# Nanobody design against a Legionella DUF4189 domain-containing protein

The target is a DUF4189 domain-containing protein from Legionella.

Target sequence: MKNKLITIAFCSIFLLSQTTLSAELSDSNYWKCTSYDADNKSWTAHSDYQITSINKAFDACKKQSRVPTTCKTSKEDCEAIVNGMTTRAMWRCLALDLAAVPWFSNIYDKASDAAMGAKAYCQANSALPETCYVYLFTCRNLNVRNF

Starting nanobody (numbered sequentially, not by an antibody scheme): QVQLVESGGGLVQAGDSLRLSCAASGRSSYPVAMGWFRQALGKEREFVAVIRLNGGSTYYTDSVKGRFTISRDNAKNTVYLQMNSLKPEDTAVYYCARKDLVFDPDTNFWKLYEYWGQGTQVTVSS

A model of the two together, with the target as the first chain:
Amino acid sequence: MKNKLITIAFCSIFLLSQTTLSAELSDSNYWKCTSYDADNKSWTAHSDYQITSINKAFDACKKQSRVPTTCKTSKEDCEAIVNGMTTRAMWRCLALDLAAVPWFSNIYDKASDAAMGAKAYCQANSALPETCYVYLFTCRNLNVRNF
Amino acid sequence: QVQLVESGGGLVQAGDSLRLSCAASGRSSYPVAMGWFRQALGKEREFVAVIRLNGGSTYYTDSVKGRFTISRDNAKNTVYLQMNSLKPEDTAVYYCARKDLVFDPDTNFWKLYEYWGQGTQVTVSS
């Protein structure tokens, strides 16, 4: 009686934990794609297959855009979601001017774009724009779980 | 963690020279700039000079250009302010400052920490 109760409770807790984790993880593997129109409105869709997600996002844009002939979706507008987490790289870099004021880039898919973005942001906003310097060692992929 | 120790202040006459020193000690990840600020009695602290620790680029406030020179010891961790042709309006407490890049695990990115020295008095009599 005690061994059966302990075994049942342990198996139930273990099975629930593993089933919950597996269900959450298996439900979270998909392609997420976004279509854009000329007004920079966006439509996002997801599917198990990249081409299907592209077609769904494009169809949503074509149906709802004020300018449907301008809708576009490409493989570069897609991200794979694995175990509920994006695999998209999320680069940020830092620039300083000579007064050591920090200028953080936006998030970019490529480190080079983040580095150029940090310099551009510094140049646009610094009191000393000609002194902007990108500290490349600060460039970091904020998606610490990406591949 | 970082300590800044200033020296070289004192009382001088107009037209004299002084050399301020700032020695840094303690651990740091990424020092990026060192510089000097000053605060005259009844005024706000103002920027004087800065040196970028990578490459050695310098910048000065307009009122000291051509008279003051910031430099770094090649052995590192020490920054100097050579002050020539001193004027009574240069009278102030001079502070060494250092900016470091430190990784912030809360934001998963970098932030700046500032370290300040205790200040050294420079008095220029007419």
């Amino acid at each position: 009686m005690k061994n059966k109760l302990i075994t049942i409770a342990f198996c139930s807790i273990f099975l629930l934990s593993q089933t919950t984790l597996s269900a959450e993880l298996s439900d979270s593997n998909y392609w997420k794609c976004t279509s854009y129109d000329a007004d920079n409105k966006s439509w996002t869709a997801h599917s198990d297959y990249q081409i299907t997600s592209i077609n769904k996002a494009f169809d949503a844009c074509k149906k709802q855009s004020r300018v449907p002939t301008t809708c576009k979706t490409s493989k570069e507008d897609c991200e794979a979601i694995v175990n509920g987490m994006t695999t998209r790289a999320m680069w940020r870099c830092l620039a300083l001017d000579l007064a050591a004021v920090p200028w953080f880039s936006n998030i970019y898919d490529k480190a080079s774009d983040a580095a150029m973005g940090a310099k551009a942001y510094c140049q646009a906003n610094s009191a000393l724009p000609e002194t902007c310097y990108v500290y490349l060692f600060t460039c970091r992929n904020l998606n610490v779980r990406n591949f | 963690q970082v300590q800044l120790v200033e020296s070289g202040g004192g009382l001088v006459q107009a037209g004299d020279s002084l050399r301020l020193s700032c020695a840094a000690s303690g651990r740091s990840s990424y020092p990026v700039a060192m510089g000097w600020f000053r605060q005259a009695l009844g005024k706000e602290r103002e920027f004087v000079a800065v040196i970028r620790l990578n490459g050695g680029s310098t910048y000065y406030t307009d009122s000291v250009k051509g008279r003051f020179t910031i430099s770094r010891d090649n052995a590192k961790n020490t920054v100097y302010l050579q002050m020539n042709s001193l004027k009574p309006e240069d009278t102030a407490v001079y502070y060494c400052a250092r900016k470091d890049l430190v990784f912030d695990p809360d934001t998963n990115f970098w932030k700046l920490y500032e370290y300040w020295g205790q200040g050294t008095q420079v008095t220029v009599s007419s």

All structures and binding outcomes here come from computation, not measurement.

## 1. L101I and F109Y

Mutating L101I and F109Y in the binder's CDR3 is predicted to strengthen binding. I101 keeps leucine's contacts with target L94, Y135 and F137 and adds T138. Y109 still lies against target R92, C93, F104 and R140, and now hydrogen-bonds to the backbone of R92, C93, L94 and T138. Its hydroxyl probably helps satisfy backbone groups beside the ring, though either mutation could supply the gain. This mutant becomes the working design.

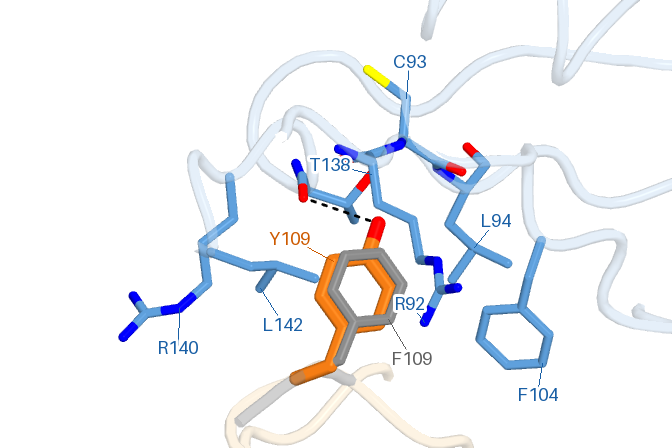
F109Y near target R92, C93, L94 and T138, with the old side chain gray, the new one orange and target residues blue. In every panel, a dashed line is a polar contact in that particular model; a bond that most other predictions lack is treated as absent in the text.

## 2. T58Q and W110N

Together, T58Q and W110N are expected to reduce affinity sharply, and no reliable binding pose emerges. T58 in CDR2 only grazes target L98, whereas W110 covers target F137 and T138 and hydrogen-bonds to the T138 backbone. Losing that broad aromatic surface is the likelier cause. The working design stays as it is.

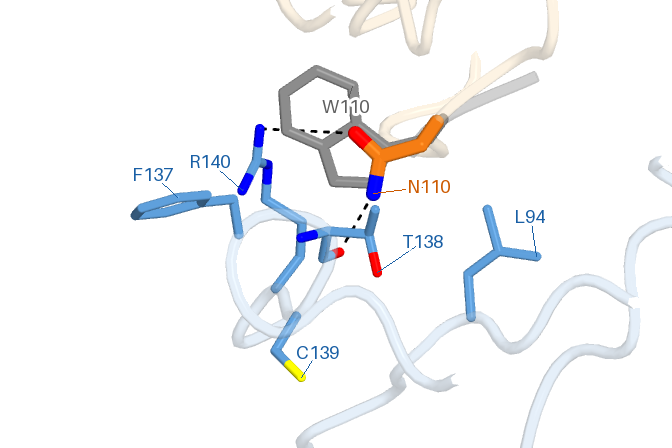
W110N beside target F137 and T138.

## 3. N108H and L112M

Binding is predicted to weaken greatly with N108H and L112M, so neither is kept. H108 retains the main-chain hydrogen bond to target R140 but loses the one from asparagine's side chain. M112, like leucine, touches target L96 and P102. The missing bond may matter, as may a poorer fit of flexible methionine.

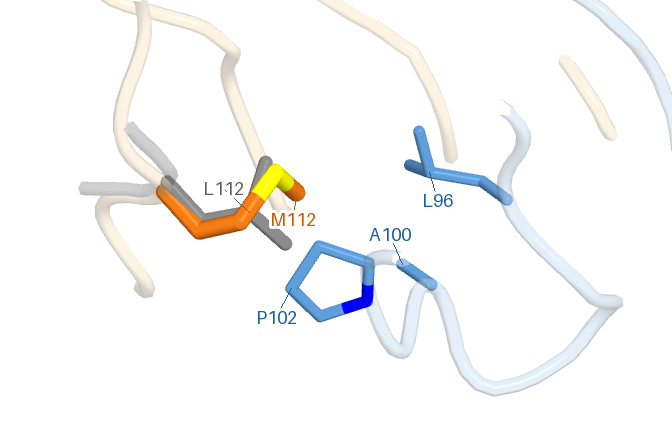
L112M near target L96, A100 and P102.

## 4. K99I and Y109N

The K99I, Y109N mutant is expected to reduce affinity severely and is set aside. It cannot be placed on the target with confidence. In the working design, K99 rests against target A100, while Y109 combines ring contacts with bonds to the target backbone. Asparagine is polar but probably too short to fill tyrosine's site.

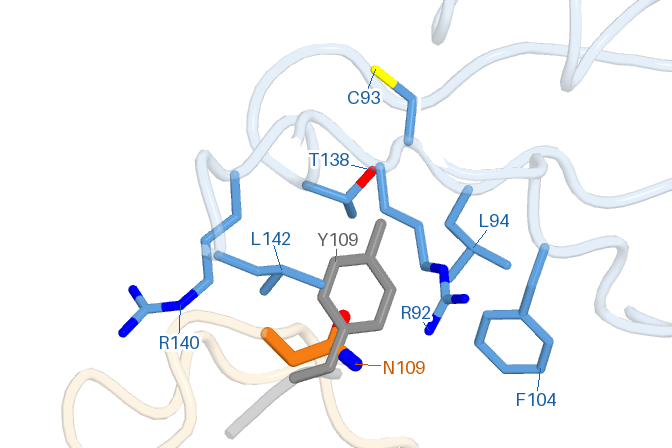
Y109N near target R92, C93, F104 and R140, with the mutant overlaid on the earlier pose.

## 5. A33W and T58Y

A33W in CDR1, paired with T58Y, is predicted to weaken binding. W33 makes fuller contact with target A100, but Y58 finds no stable partner. Binder R52 and S57 lose contact with target L98, and binder N54 loses its hydrogen bond to target Y133. The added bulk seems to displace CDR2, and both mutations are dropped.

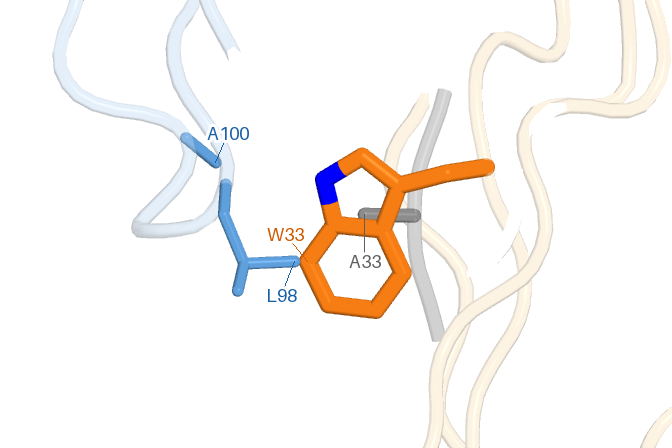
A33W beside target L98 and A100.

## 6. N108S and L112V

Combining N108S with L112V is expected to reduce affinity. As with histidine, serine at 108 leaves only the main-chain bond to target R140. V112 still reaches target L96 and P102, though it offers less nonpolar surface. Either shortening could be responsible, and the working design is unchanged.

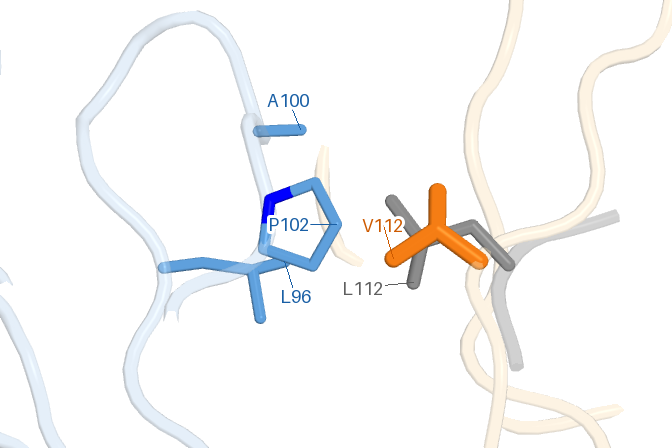
L112V near target L96, A100 and P102.

## 7. Y109D and L112Y

Y109D with L112Y is predicted to weaken binding drastically, leaving no dependable pose. Aspartate removes the ring beside target F104 and could put a charge near backbone carbonyls. Tyrosine may also be too large for leucine's place against target L96 and P102. Neither is retained.

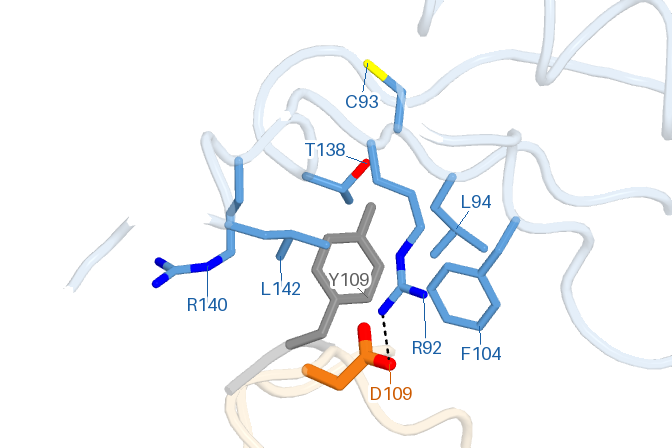
Y109D near target R92, C93, F104 and R140.

## 8. S57R and I101N

The pair S57R and I101N is expected to reduce affinity steeply and is discarded. Its position on the target is uncertain. Asparagine would bring a polar amide into the largely hydrophobic patch of target L94, Y135 and F137, a plausible penalty. Arginine might also crowd target L98, which the small S57 contacts.

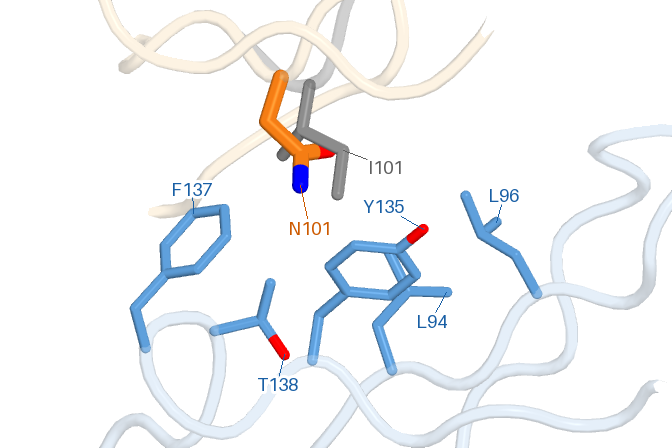
I101N near target L94, Y135, F137 and T138, with the mutant superimposed on the earlier pose.

## 9. N108D and L112P

With N108D and L112P, binding is predicted to weaken substantially. D108 keeps the main-chain bond to target R140 and forms a salt bridge with it. However, P112 touches target P102 without reaching L96, and binder Y109 no longer rests against target C93. Proline may distort CDR3 enough to outweigh the charge pairing. The mutant is not carried forward.

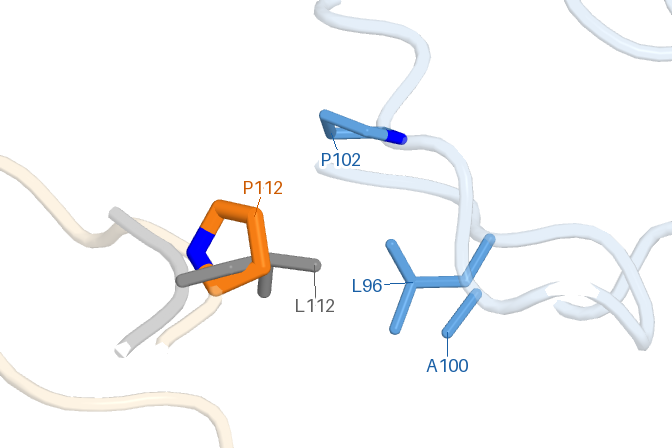
L112P near target L96, A100 and P102.

## 10. K99R and L112M

K99R and L112M together are expected to reduce affinity, and the working design stands. R99 still contacts target A100, and M112 still contacts target L96 and P102. Elsewhere, binder S57 loses target L98 and binder I101 loses target Y135. Even these conservative replacements appear to shift the neighboring loops.

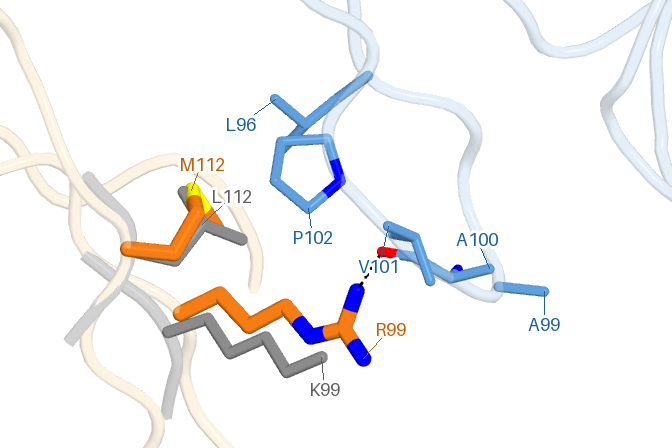
K99R and L112M near target L96, A100 and P102.

## 11. S57T and F103L

Introducing S57T and F103L is predicted to weaken binding greatly. T57 only brushes target L98. L103 remains against target R140, but lacks an aromatic face that could stack with arginine. Binder I101 also loses target Y135 and T138, suggesting a looser fit of CDR3. Both mutations are left behind.

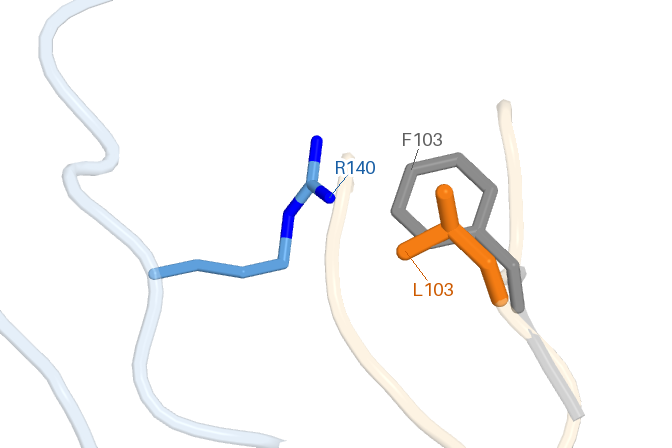
F103L beside target R140.

## 12. Y109I and L112G

The Y109I, L112G combination is expected to reduce affinity severely, with no credible pose, and is not adopted. Isoleucine lacks the ring and hydroxyl that Y109 presents to target R92, C93 and their neighbors. Glycine has no side chain to cover target L96 and P102. Both losses plausibly contribute.

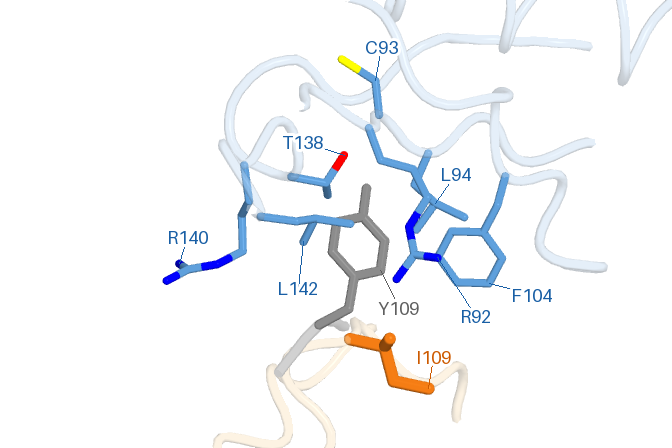
Y109I near target R92, C93, F104 and R140.

## 13. S57H and W110Y

S57H with W110Y is predicted to leave binding essentially unchanged. H57 makes only marginal contact with target L98. Y110 covers target F137 and T138 without tryptophan's hydrogen bond, and binder Y109 gains nonpolar contact with target L94. An aromatic ring at 110 thus appears more important than that bond. The working design remains the same.

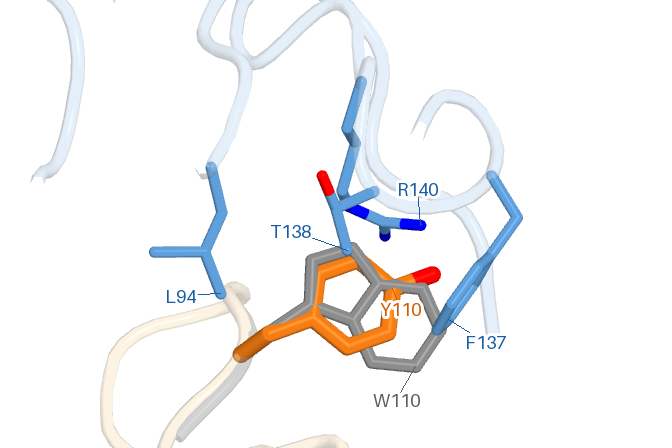
W110Y beside target F137 and T138.

## 14. S57D and I101Y

Pairing S57D with I101Y is expected to reduce affinity sharply. No trustworthy pose is found, and the mutant is set aside. Aspartate adds a charge beside target L98. Tyrosine is much larger than isoleucine and may not fit among target L94, Y135, F137 and T138.

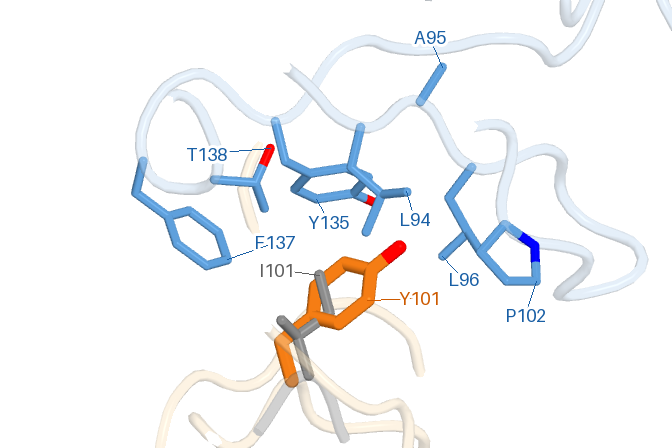
I101Y near target L94, L96, Y135 and F137.

## 15. V32F and R52W

V32F and R52W are predicted to weaken binding greatly and are not kept. F32 retains valine's contacts with target L96 and Y135. W52 touches target L98 and Y135, but gives up arginine's contact with Y133 and its hydrogen bond to the T131 backbone. Binder N54, S57 and I101 lose target Y133, L98 and Y135, respectively. The larger rings seem to shift the binder, and new contacts from its N108 and Y109 to target L142 do not compensate.

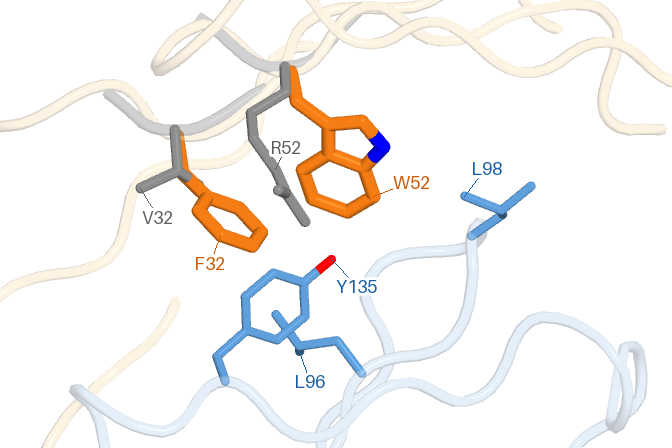
R52W and V32F near target L96, L98 and Y135, with the earlier binder overlaid on the new pose.

## 16. S57D and E114A

S57D combined with E114A is expected to enhance affinity. D57 contacts target L98 as serine does, and neither glutamate nor alanine at binder position 114 touches the target consistently, so these contacts do not explain the gain. Because D57 is tolerated here, I101Y is the likelier problem in mutant 14. This mutant becomes the working design.

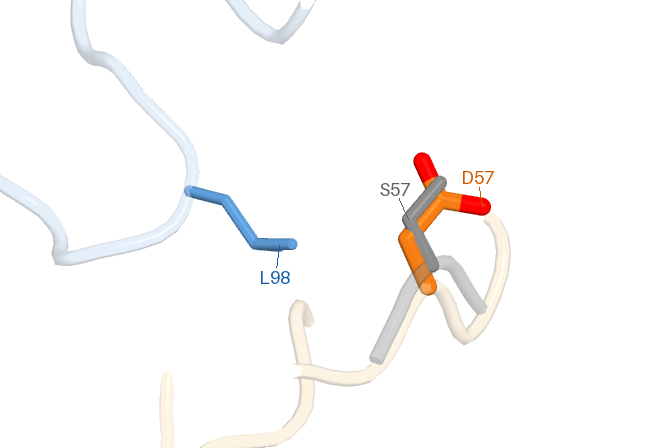
S57D beside target L98.

## 17. Y30R and I101L

Y30R with I101L is predicted to weaken binding severely, and no convincing pose remains. In the working design, Y30 of CDR1 lies against target F137, and I101 contacts target L94, L96, Y135, F137 and T138. Leucine at 101 supports a pose in the starting nanobody, so suspicion falls mainly on replacing the Y30 ring with a charged chain. Neither mutation is kept.

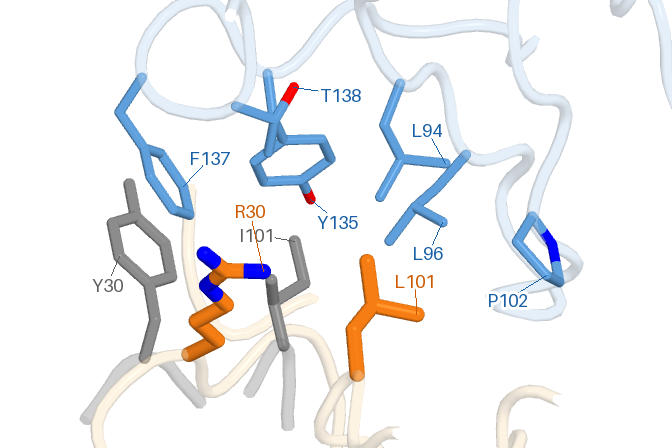
I101L and Y30R near target L94, Y135 and F137, with the mutant superimposed on the earlier pose.

## Final design

Mutant 16 is the best overall, carrying S57D, L101I, F109Y and E114A. It is predicted to bind much more strongly than the starting nanobody, with moderate confidence in the modelled interface.

Final sequence: QVQLVESGGGLVQAGDSLRLSCAASGRSSYPVAMGWFRQALGKEREFVAVIRLNGGDTYYTDSVKGRFTISRDNAKNTVYLQMNSLKPEDTAVYYCARKDIVFDPDTNYWKLYAYWGQGTQVTVSS

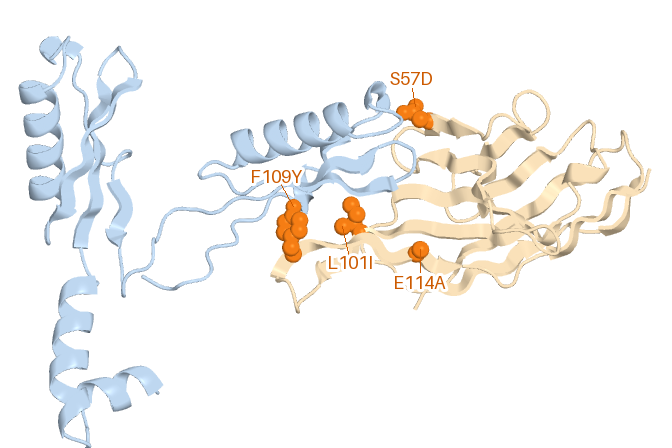
The final complex, with the target pale blue, the binder pale orange and side chains that differ from the start as orange spheres.

## What the predictions favor

Every mutant changes a pair of residues, so preferences at single positions are inferences.

CDR3 carries most of the modelled interface. The predictions favor a medium-sized aliphatic residue at binder 101, preferably isoleucine, against target L94, L96, Y135 and F137. They favor tyrosine at 109 for its ring contacts and backbone hydrogen bonds, an aromatic at 110 over target F137 and T138, and leucine at 112 against target L96 and P102. Binder F103 and N108 suit target R140, and K99 suits target A100.

In the other loops, the predictions favor keeping Y30 against target F137 and the compact V32 against target L96 and Y135. Binder R52 and N54 supply hydrogen bonds to the target's T131 backbone and Y133, while Y59 covers target L98 and L128. D57 and A114 are favored as a pair, for unclear reasons.

The predictions argue against replacing the interface aromatics with nonaromatic residues, placing a polar or bulky side chain at binder 101, changing L112, or adding large rings around 32, 33 and 52. A new contact, even a salt bridge, is not expected to help when the surrounding fit is lost.